Target, a ubiquitin-like domain-containing protein from Eubacteriales: MILVEVQVPVLNRRYDFELDEESLVADLTELVAELIREKEELTGKTEKHCFYVLEQERILREDETLEQQGVRNGNILYLI

Starting design, a 112-residue nanobody: EVQLVESGGGLVQAGGSLRLSCVASGITSPIEKLAWYRQPPGNERDWVATIDEKIKIYADSVKGRFTVSRDNAKNTLYLQMNSLEPEDTATYYCWDNDRKIWGQGTLVTVSS

Structure prediction before any mutation:
């Protein structure tokens, strides 16, 4: 697992996550979004989300892993 | 019925470490999502950390000091607490998010 900071601009919130870097980004975005919604007691259906990596200035591909896309410990991911 | 039993609490000096355990019994299917909460004396129960197979997430107040882990073979959730501060004094609870059940809690007291 790698340690990253997940920022959620719409909520103006920051979270520390350890993520399995060998899991697909599609799976991780769904899990992260679900956990944040539960923690913030938000209602409604989960919308589709993406990870934007600040250090790489790009949106991650959903069909690859964090490791394959070079995400490292200490990176900042925006959940958008 | 599933039951959660916390252990490992006690008195420790500031800067010290403790490791809490939460043992789940009566399990008929794997627990996917487990969490630690804590309740300081006279205050509301606060979230500390959550773990599933692919993700760990931590509250800001414990960032870099606490590590959550699990042993699926033993149905046990762990909380490693390092660099303890007096503000960490609380009763610590295990939470099964799948079944919505609480453990009975274990008291941690951090003295200055």
């Amino acid at each position: 697992m790698i340690l990253v900071e997940v920022q959620v601009p719409v909520l103006n919130r920051r979270y520390d996550f350890e993520l399995d870097e060998e899991s697909l980004v599609a799976d991780l975005t769904e899990l992260v979004a679900e956990l944040i919604r539960e923690k913030e007691e938000l209602t409604g259906k989960t919308e589709k989300h993406c990870f934007y990596v600040l250090e790489q200035e790009r949106i991650l591909r959903e069909d690859e892993t964090l490791e394959q896309q070079g995400v490292r410990n200490g990176n900042i991911l925006y959940l958008i | 019925e599933v039951q959660l039993v916390e252990s490992g609490g006690g008195l420790v000096q500031a800067g010290g470490s403790l490791r809490l355990s939460c043992v789940a019994s009566g399990i008929t299917s794997p627990i996917e999502k487990l969490a630690w909460y804590r309740q300081p004396p006279g205050n509301e129960r606060d979230w500390v950390a959550t773990i599933d197979e692919k993700i760990k997430i931590y509250a800001d107040s414990v960032k870099g000091r606490f590590t959550v882990s699990r042993d699926n073979a033993k149905n046990t959730l762990y909380l490693q607490m390092n660099s303890l501060e007096p503000e960490d004094t609380a009763t610590y609870y295990c939470w099964d998010n799948d079944r919505k059940i609480w453990g009975q809690g274990t008291l941690v007291t951090v003295s200055s």

The target site joins a strand, Tyr15 to Leu19, to a helix bearing hydrophobic Leu28, Leu31, Val32 and Leu35 and charged Asp27, Glu34, Glu38 and Lys39. Loops add Met1, Asp20 and Ser23. The nanobody engages it mainly through CDR2, helped by CDR1 and the framework. Numbering is sequential along each chain, without an antibody scheme.

All structures and effects here are computed, by predicting complexes and comparing their interfaces, and none is measured. Each design is built on the current lead, initially the starting sequence, and all mutations are in the binder.

## Design 1

In terms of predicted binding, Lys54Ser/Asn97Gly is a step backward from the current lead. In CDR2, Lys54 forms a salt bridge with target Asp27 and rests against Ser23 and Leu31, while Asn97 in CDR3 has no stable partner. Serine may be too short to replace lysine, but the variant cannot be placed reliably, and either mutation could be responsible.

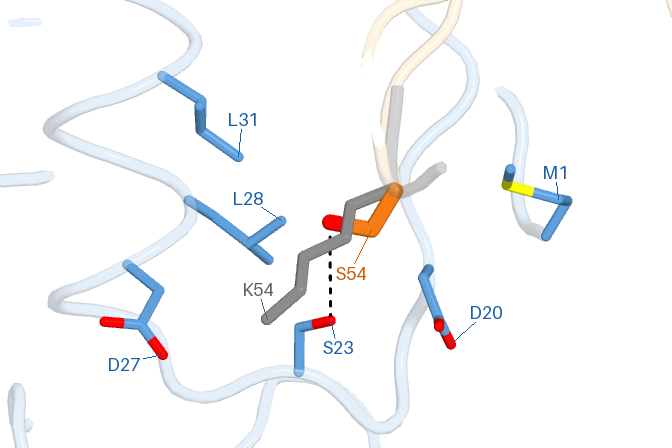
Lys54Ser, with the old side chain gray, the new one orange, and target residues including Ser23, Asp27 and Leu31 blue. In every panel, a dashed line is a polar contact in that particular model; the text follows the consensus of the predictions, so the two can differ.

## Design 2

The modelled effect of Lys54Gln/Ile55Pro on binding is negative. Binder Ile55 sits between the target's strand and helix, against Phe17, Leu19, Leu31, Val32 and Leu35. The new contacts are uncertain, but proline could distort the CDR2 backbone, and glutamine gives up the charge that pairs with target Asp27.

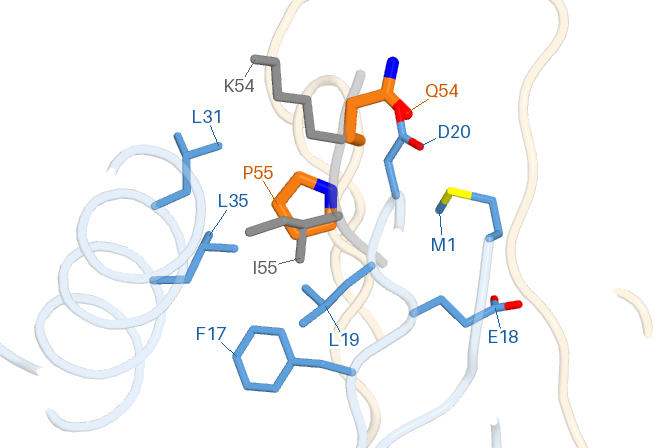
Lys54Gln/Ile55Pro with target Phe17, Leu19, Asp20 and Leu31.

## Design 3

The Lys54Ile/Ile55Trp/Lys56Glu variant is predicted to bind the target worse. Binder Lys56 lies against target Met1 and Glu18 and shares a backbone hydrogen bond with the latter. No dependable binding geometry emerges; glutamate might repel Glu18, and tryptophan might overfill the hydrophobic groove.

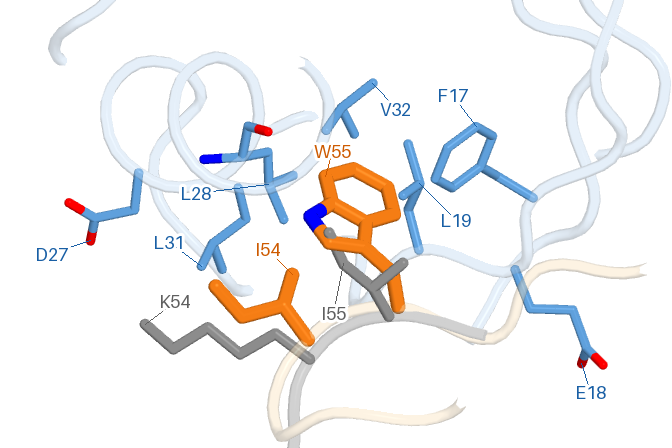
Lys54Ile/Ile55Trp overlaid on the earlier pose, with target Phe17, Leu19, Leu28 and Leu31.

## Design 4

It would seem that Thr50Tyr/Glu53Leu/Ile57Asn leaves predicted affinity lower. In CDR2, Thr50 and Glu53 only graze target Leu35 and Met1, respectively, whereas Ile57 leans on target Tyr15 and Phe17. Polar asparagine probably suits those rings poorly, although the variant's placement is unclear and no mutation is tested alone.

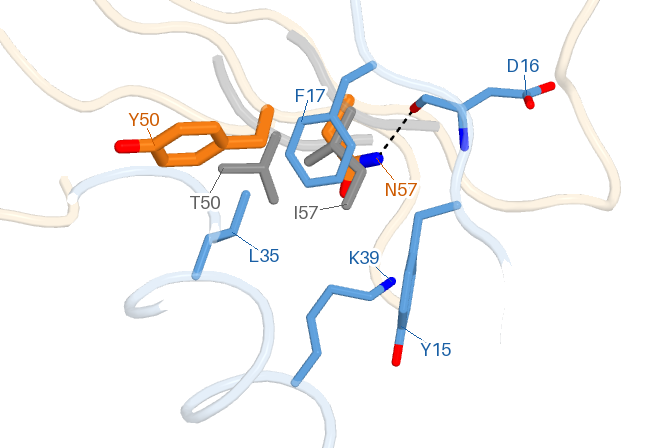
Thr50Tyr/Ile57Asn with target Tyr15, Phe17 and Leu35.

## Design 5

For computed binding, Lys33Arg/Ile57Phe is an improvement, and it becomes the current lead. Phe57 keeps isoleucine's contacts with target Tyr15 and Phe17 and extends to Leu35 and Lys39 on the helix. In CDR1, Arg33 still meets target Leu35 but lacks lysine's salt bridge to Glu38. A larger ring spanning strand and helix is a plausible source of the gain, though arginine may contribute.

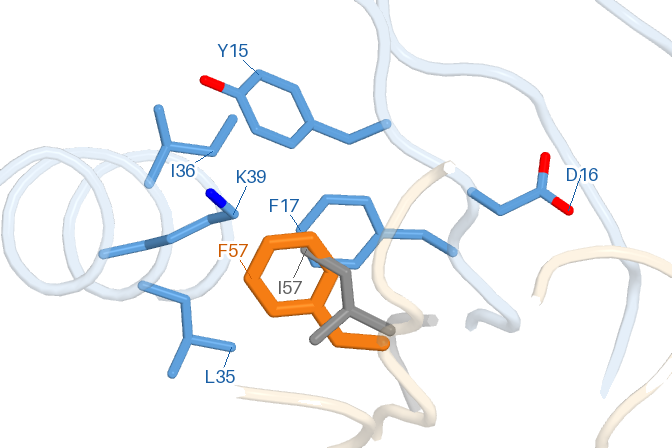
Ile57Phe with target Tyr15, Phe17, Leu35 and Lys39.

## Design 6

The expected effect of Arg33Tyr/Lys56Ile/Phe57Thr on binding is strongly negative. It removes the newly added ring and changes the side chains facing target Leu35, Met1 and Glu18. Threonine seems too small to cover the same surface as phenylalanine, but there is no trustworthy complex in which to check this.

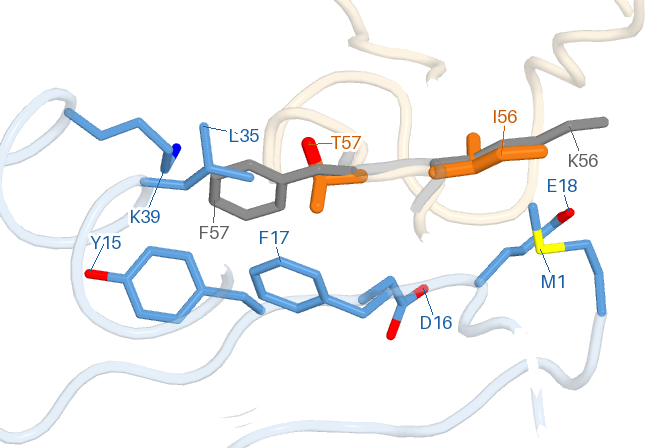
Lys56Ile/Phe57Thr with target Met1, Tyr15, Phe17 and Glu18.

## Design 7

The Lys54Leu/Lys56Ile/Phe57Thr variant probably binds far worse, according to the prediction. Leucine cannot keep the salt bridge from binder Lys54 to target Asp27, and the new interface is unresolved. This design shares Lys56Ile/Phe57Thr with the previous one, which casts suspicion on that pair without separating its members.

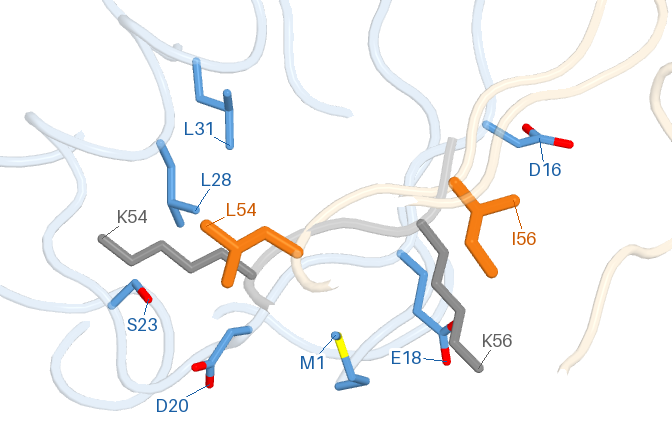
Lys54Leu/Lys56Ile with target Met1, Glu18, Asp20 and Leu31.

## Design 8

Leu34Met/Asp52Leu appears to leave modelled affinity higher, and both mutations carry forward. Binder Asp52 only brushes target Met1, while Leu52 settles against target Leu35, plausibly a better match for this nonpolar surface. Binder position 34, in CDR1, has no consistent target contact before or after, so its role is unexplained. Elsewhere, binder Arg33 leaves target Leu35, and Lys54 shifts its packing from target Leu31 to Asp20.

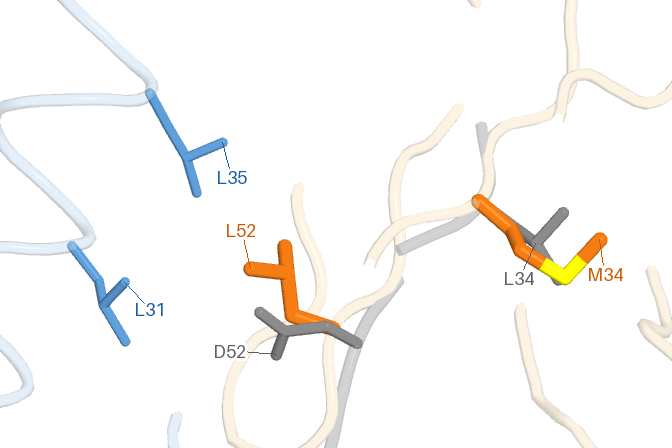
Leu34Met/Asp52Leu with target Leu31 and Leu35.

## Design 9

In terms of predicted binding, Ile55Lys is a large step backward. In the current lead, Ile55 is surrounded by target Phe17, Leu19, Leu28, Leu31 and Leu35; with lysine, the nanobody finds no convincing position. This single mutation shows how sensitive position 55 is, most likely because burying a charge among hydrophobic side chains is costly.

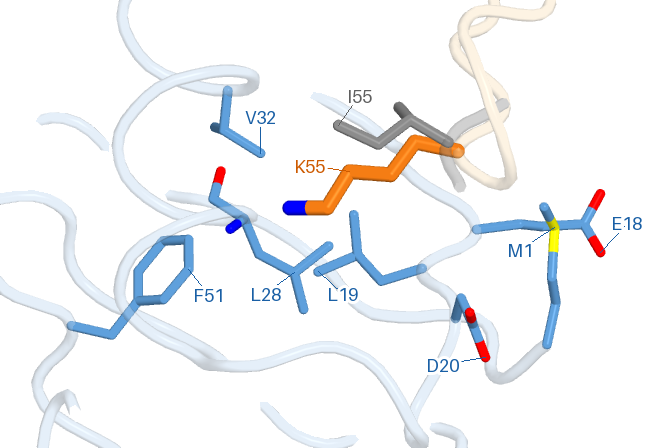
Ile55Lys overlaid on the earlier pose, with target Leu19, Leu28 and Val32.

## Design 10

The computed effect of Ile55Thr/Lys56Gln on binding is sharply negative. Threonine would bring a hydroxyl and less bulk into the groove that Ile55 fills, while glutamine replaces the lysine lying along target Met1 and Glu18. Poorer hydrophobic burial is a reasonable guess, but the variant's contacts cannot be assigned.

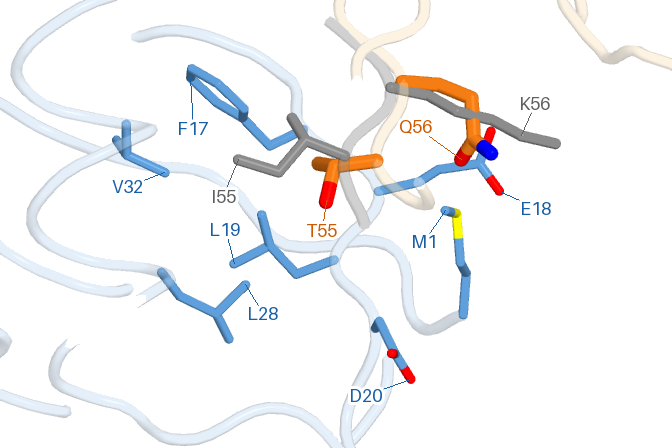
Ile55Thr/Lys56Gln overlaid on the earlier pose, with target Met1, Phe17, Glu18 and Leu19.

## Design 11

The Lys54Met variant is expected to bind better and becomes the current lead. By this stage, Lys54 engages just target Asp20, through packing and a backbone hydrogen bond. Methionine keeps that bond and lies against target Ser23, Asp27, Leu28 and Leu31. The gain belongs to this mutation, presumably because a long, flexible, uncharged side chain fits the start of the helix.

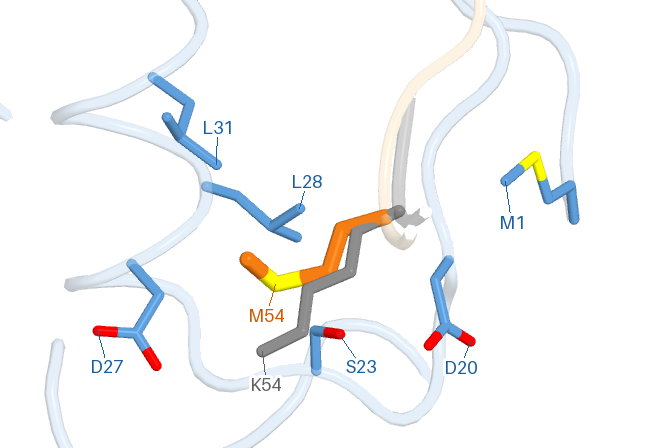
Lys54Met with target Asp20, Ser23, Asp27, Leu28 and Leu31.

## Design 12

It would seem that Leu52Ser/Glu53Pro/Ile55Leu raises predicted affinity, so this is now the current lead. Leu55 meets target Phe17, Leu19, Leu31 and Leu35, just as isoleucine does. Ser52 gives up target Leu35, which binder Thr50 picks up, and both Ser52 and Pro53 merely skim the surface. Binder Trp47 loses target Lys39, and binder Tyr58 loses hydrogen bonds to target Asp16 and Glu18. These contacts do not explain the gain; proline may stiffen the loop in a useful shape.

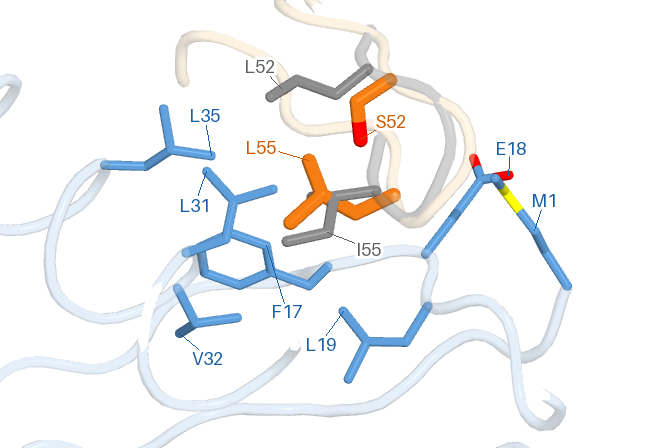
Leu52Ser/Ile55Leu with target Phe17, Leu19, Leu31 and Leu35.

## Design 13

For modelled binding, Arg33Asn/Met54Val/Phe57Val is a major setback. In the current lead, Arg33 forms salt bridges with target Glu34 and Glu38, which asparagine loses. Val54 keeps the backbone bond to target Asp20 and touches Leu28, but misses Ser23, Asp27 and Leu31. Val57 retains only target Phe17. Binder Leu55 also loses target Leu19 and Leu31, although Trp47 regains target Lys39. Together, the shorter side chains appear to lack the necessary reach.

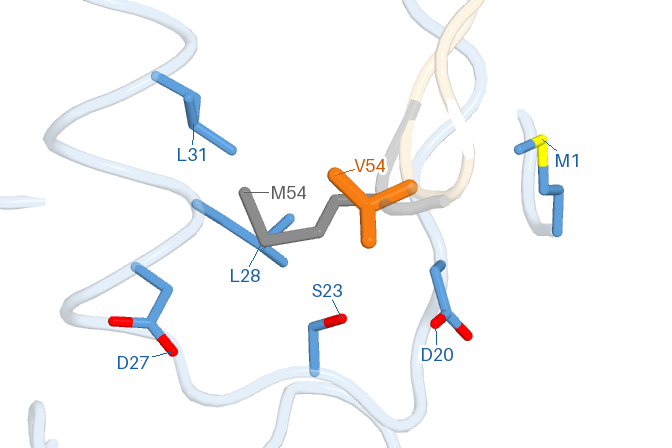
Met54Val with target Asp20, Ser23, Asp27, Leu28 and Leu31.

## Design 14

The predicted effect of Ser52Thr/Leu55Val on binding is negative. Val55 has the same partners as leucine, and Thr52 sits more firmly against target Leu31, while binder Thr50 loses target Leu35. The contacts offer little explanation, though the smaller valine may fill the groove less completely.

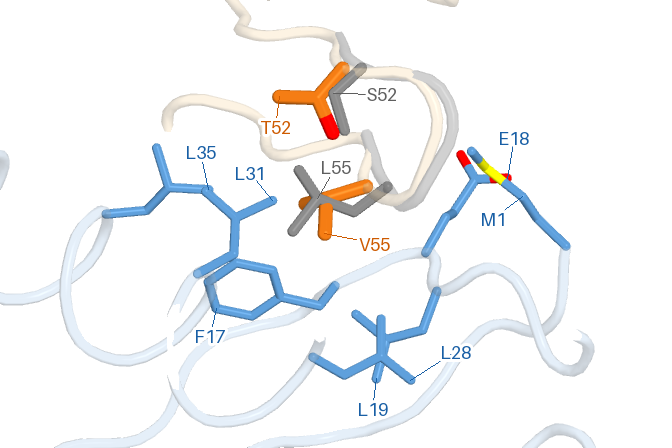
Ser52Thr/Leu55Val with target Phe17, Leu19, Leu31 and Leu35.

## Design 15

The Leu55Asp/Lys56Leu variant is computed to bind much worse. Aspartate would put a charge where Leu55 meets the target's hydrophobic groove, and leucine changes the side chain beside target Met1 and Glu18. No reliable arrangement is found. The result echoes Ile55Lys and suggests that neither charge suits position 55, though Lys56Leu may add to the loss.

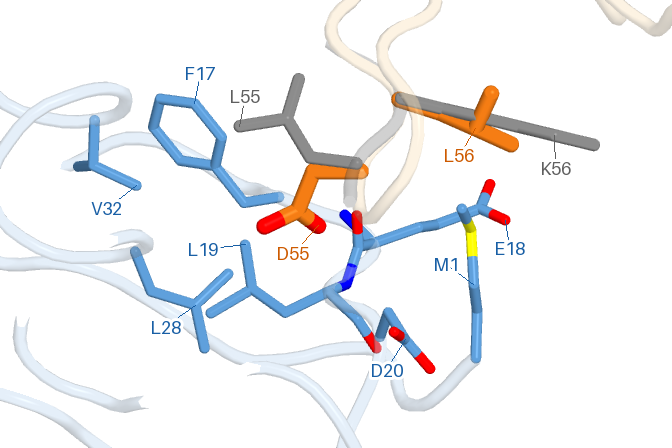
Leu55Asp/Lys56Leu overlaid on the earlier pose, with target Phe17, Glu18, Leu19 and Leu28.

## Design 16

Tyr58Leu seems to leave predicted affinity about where it was, and the current lead keeps tyrosine. By now Tyr58 makes only glancing contact with target Glu18, and leucine has no lasting partner, so there is apparently little to lose. Binder Lys63 comes near the like-charged target Arg14 without an evident net cost.

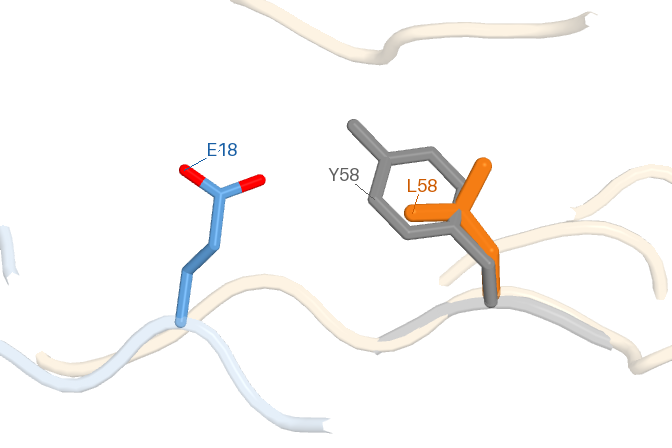
Tyr58Leu with target Glu18.

## Design 17

In terms of expected binding, Arg33Thr/Thr50His falls far behind the current lead. Thr33 loses arginine's salt bridges to target Glu34 and Glu38, while His50 touches target Leu35 as threonine does. As in design 13, lost charge pairing is a likely cause, but a penalty from the bulkier histidine cannot be excluded.

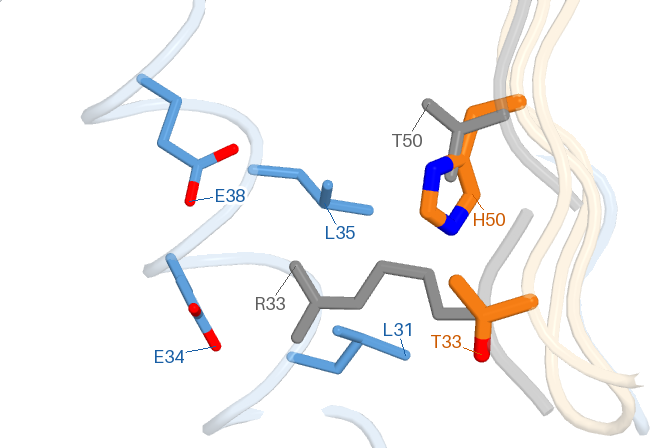
Arg33Thr/Thr50His with target Glu34, Leu35 and Glu38.

## What the predictions favor

Design 12 is the best overall, with a confidently modelled interface and far better predicted binding than the start. It carries Lys33Arg/Leu34Met/Asp52Ser/Glu53Pro/Lys54Met/Ile55Leu/Ile57Phe.

Final sequence: EVQLVESGGGLVQAGGSLRLSCVASGITSPIERMAWYRQPPGNERDWVATISPMLKFYADSVKGRFTVSRDNAKNTLYLQMNSLEPEDTATYYCWDNDRKIWGQGTLVTVSS

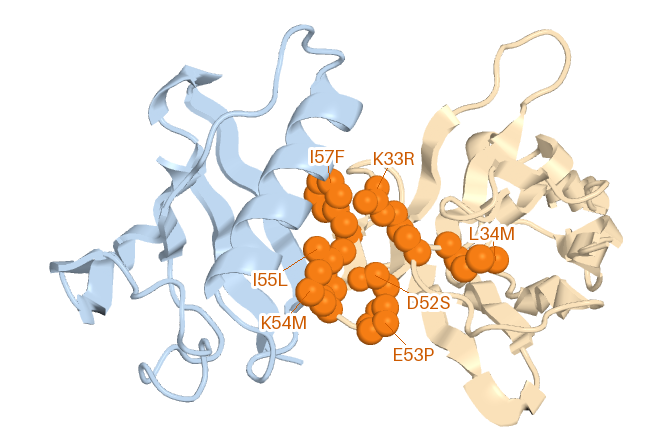
The final complex, with the target pale blue, the binder pale orange, and side chains that differ from the start as orange spheres.

The predictions favor a CDR2 that fills the hydrophobic groove between the target's strand and helix. That means flexible methionine at binder position 54, leucine or isoleucine at 55, and phenylalanine at 57, reaching from target Tyr15 and Phe17 to Leu35 and Lys39. Backbone hydrogen bonds from binder positions 54 and 56 to target Asp20 and Glu18 align this segment.

Around that core, the favored design sets positive residues beside the target's acids: binder Arg33 by Glu34 and Glu38, binder Lys56 by Glu18, and framework Lys63 by Asp16. Position 58 tolerates leucine. The clearest thing to avoid is charge at position 55. Combined mutations also argue, less directly, against polar residues, proline, tryptophan or valine there, against small side chains at 57, and against replacing Arg33 or Lys56.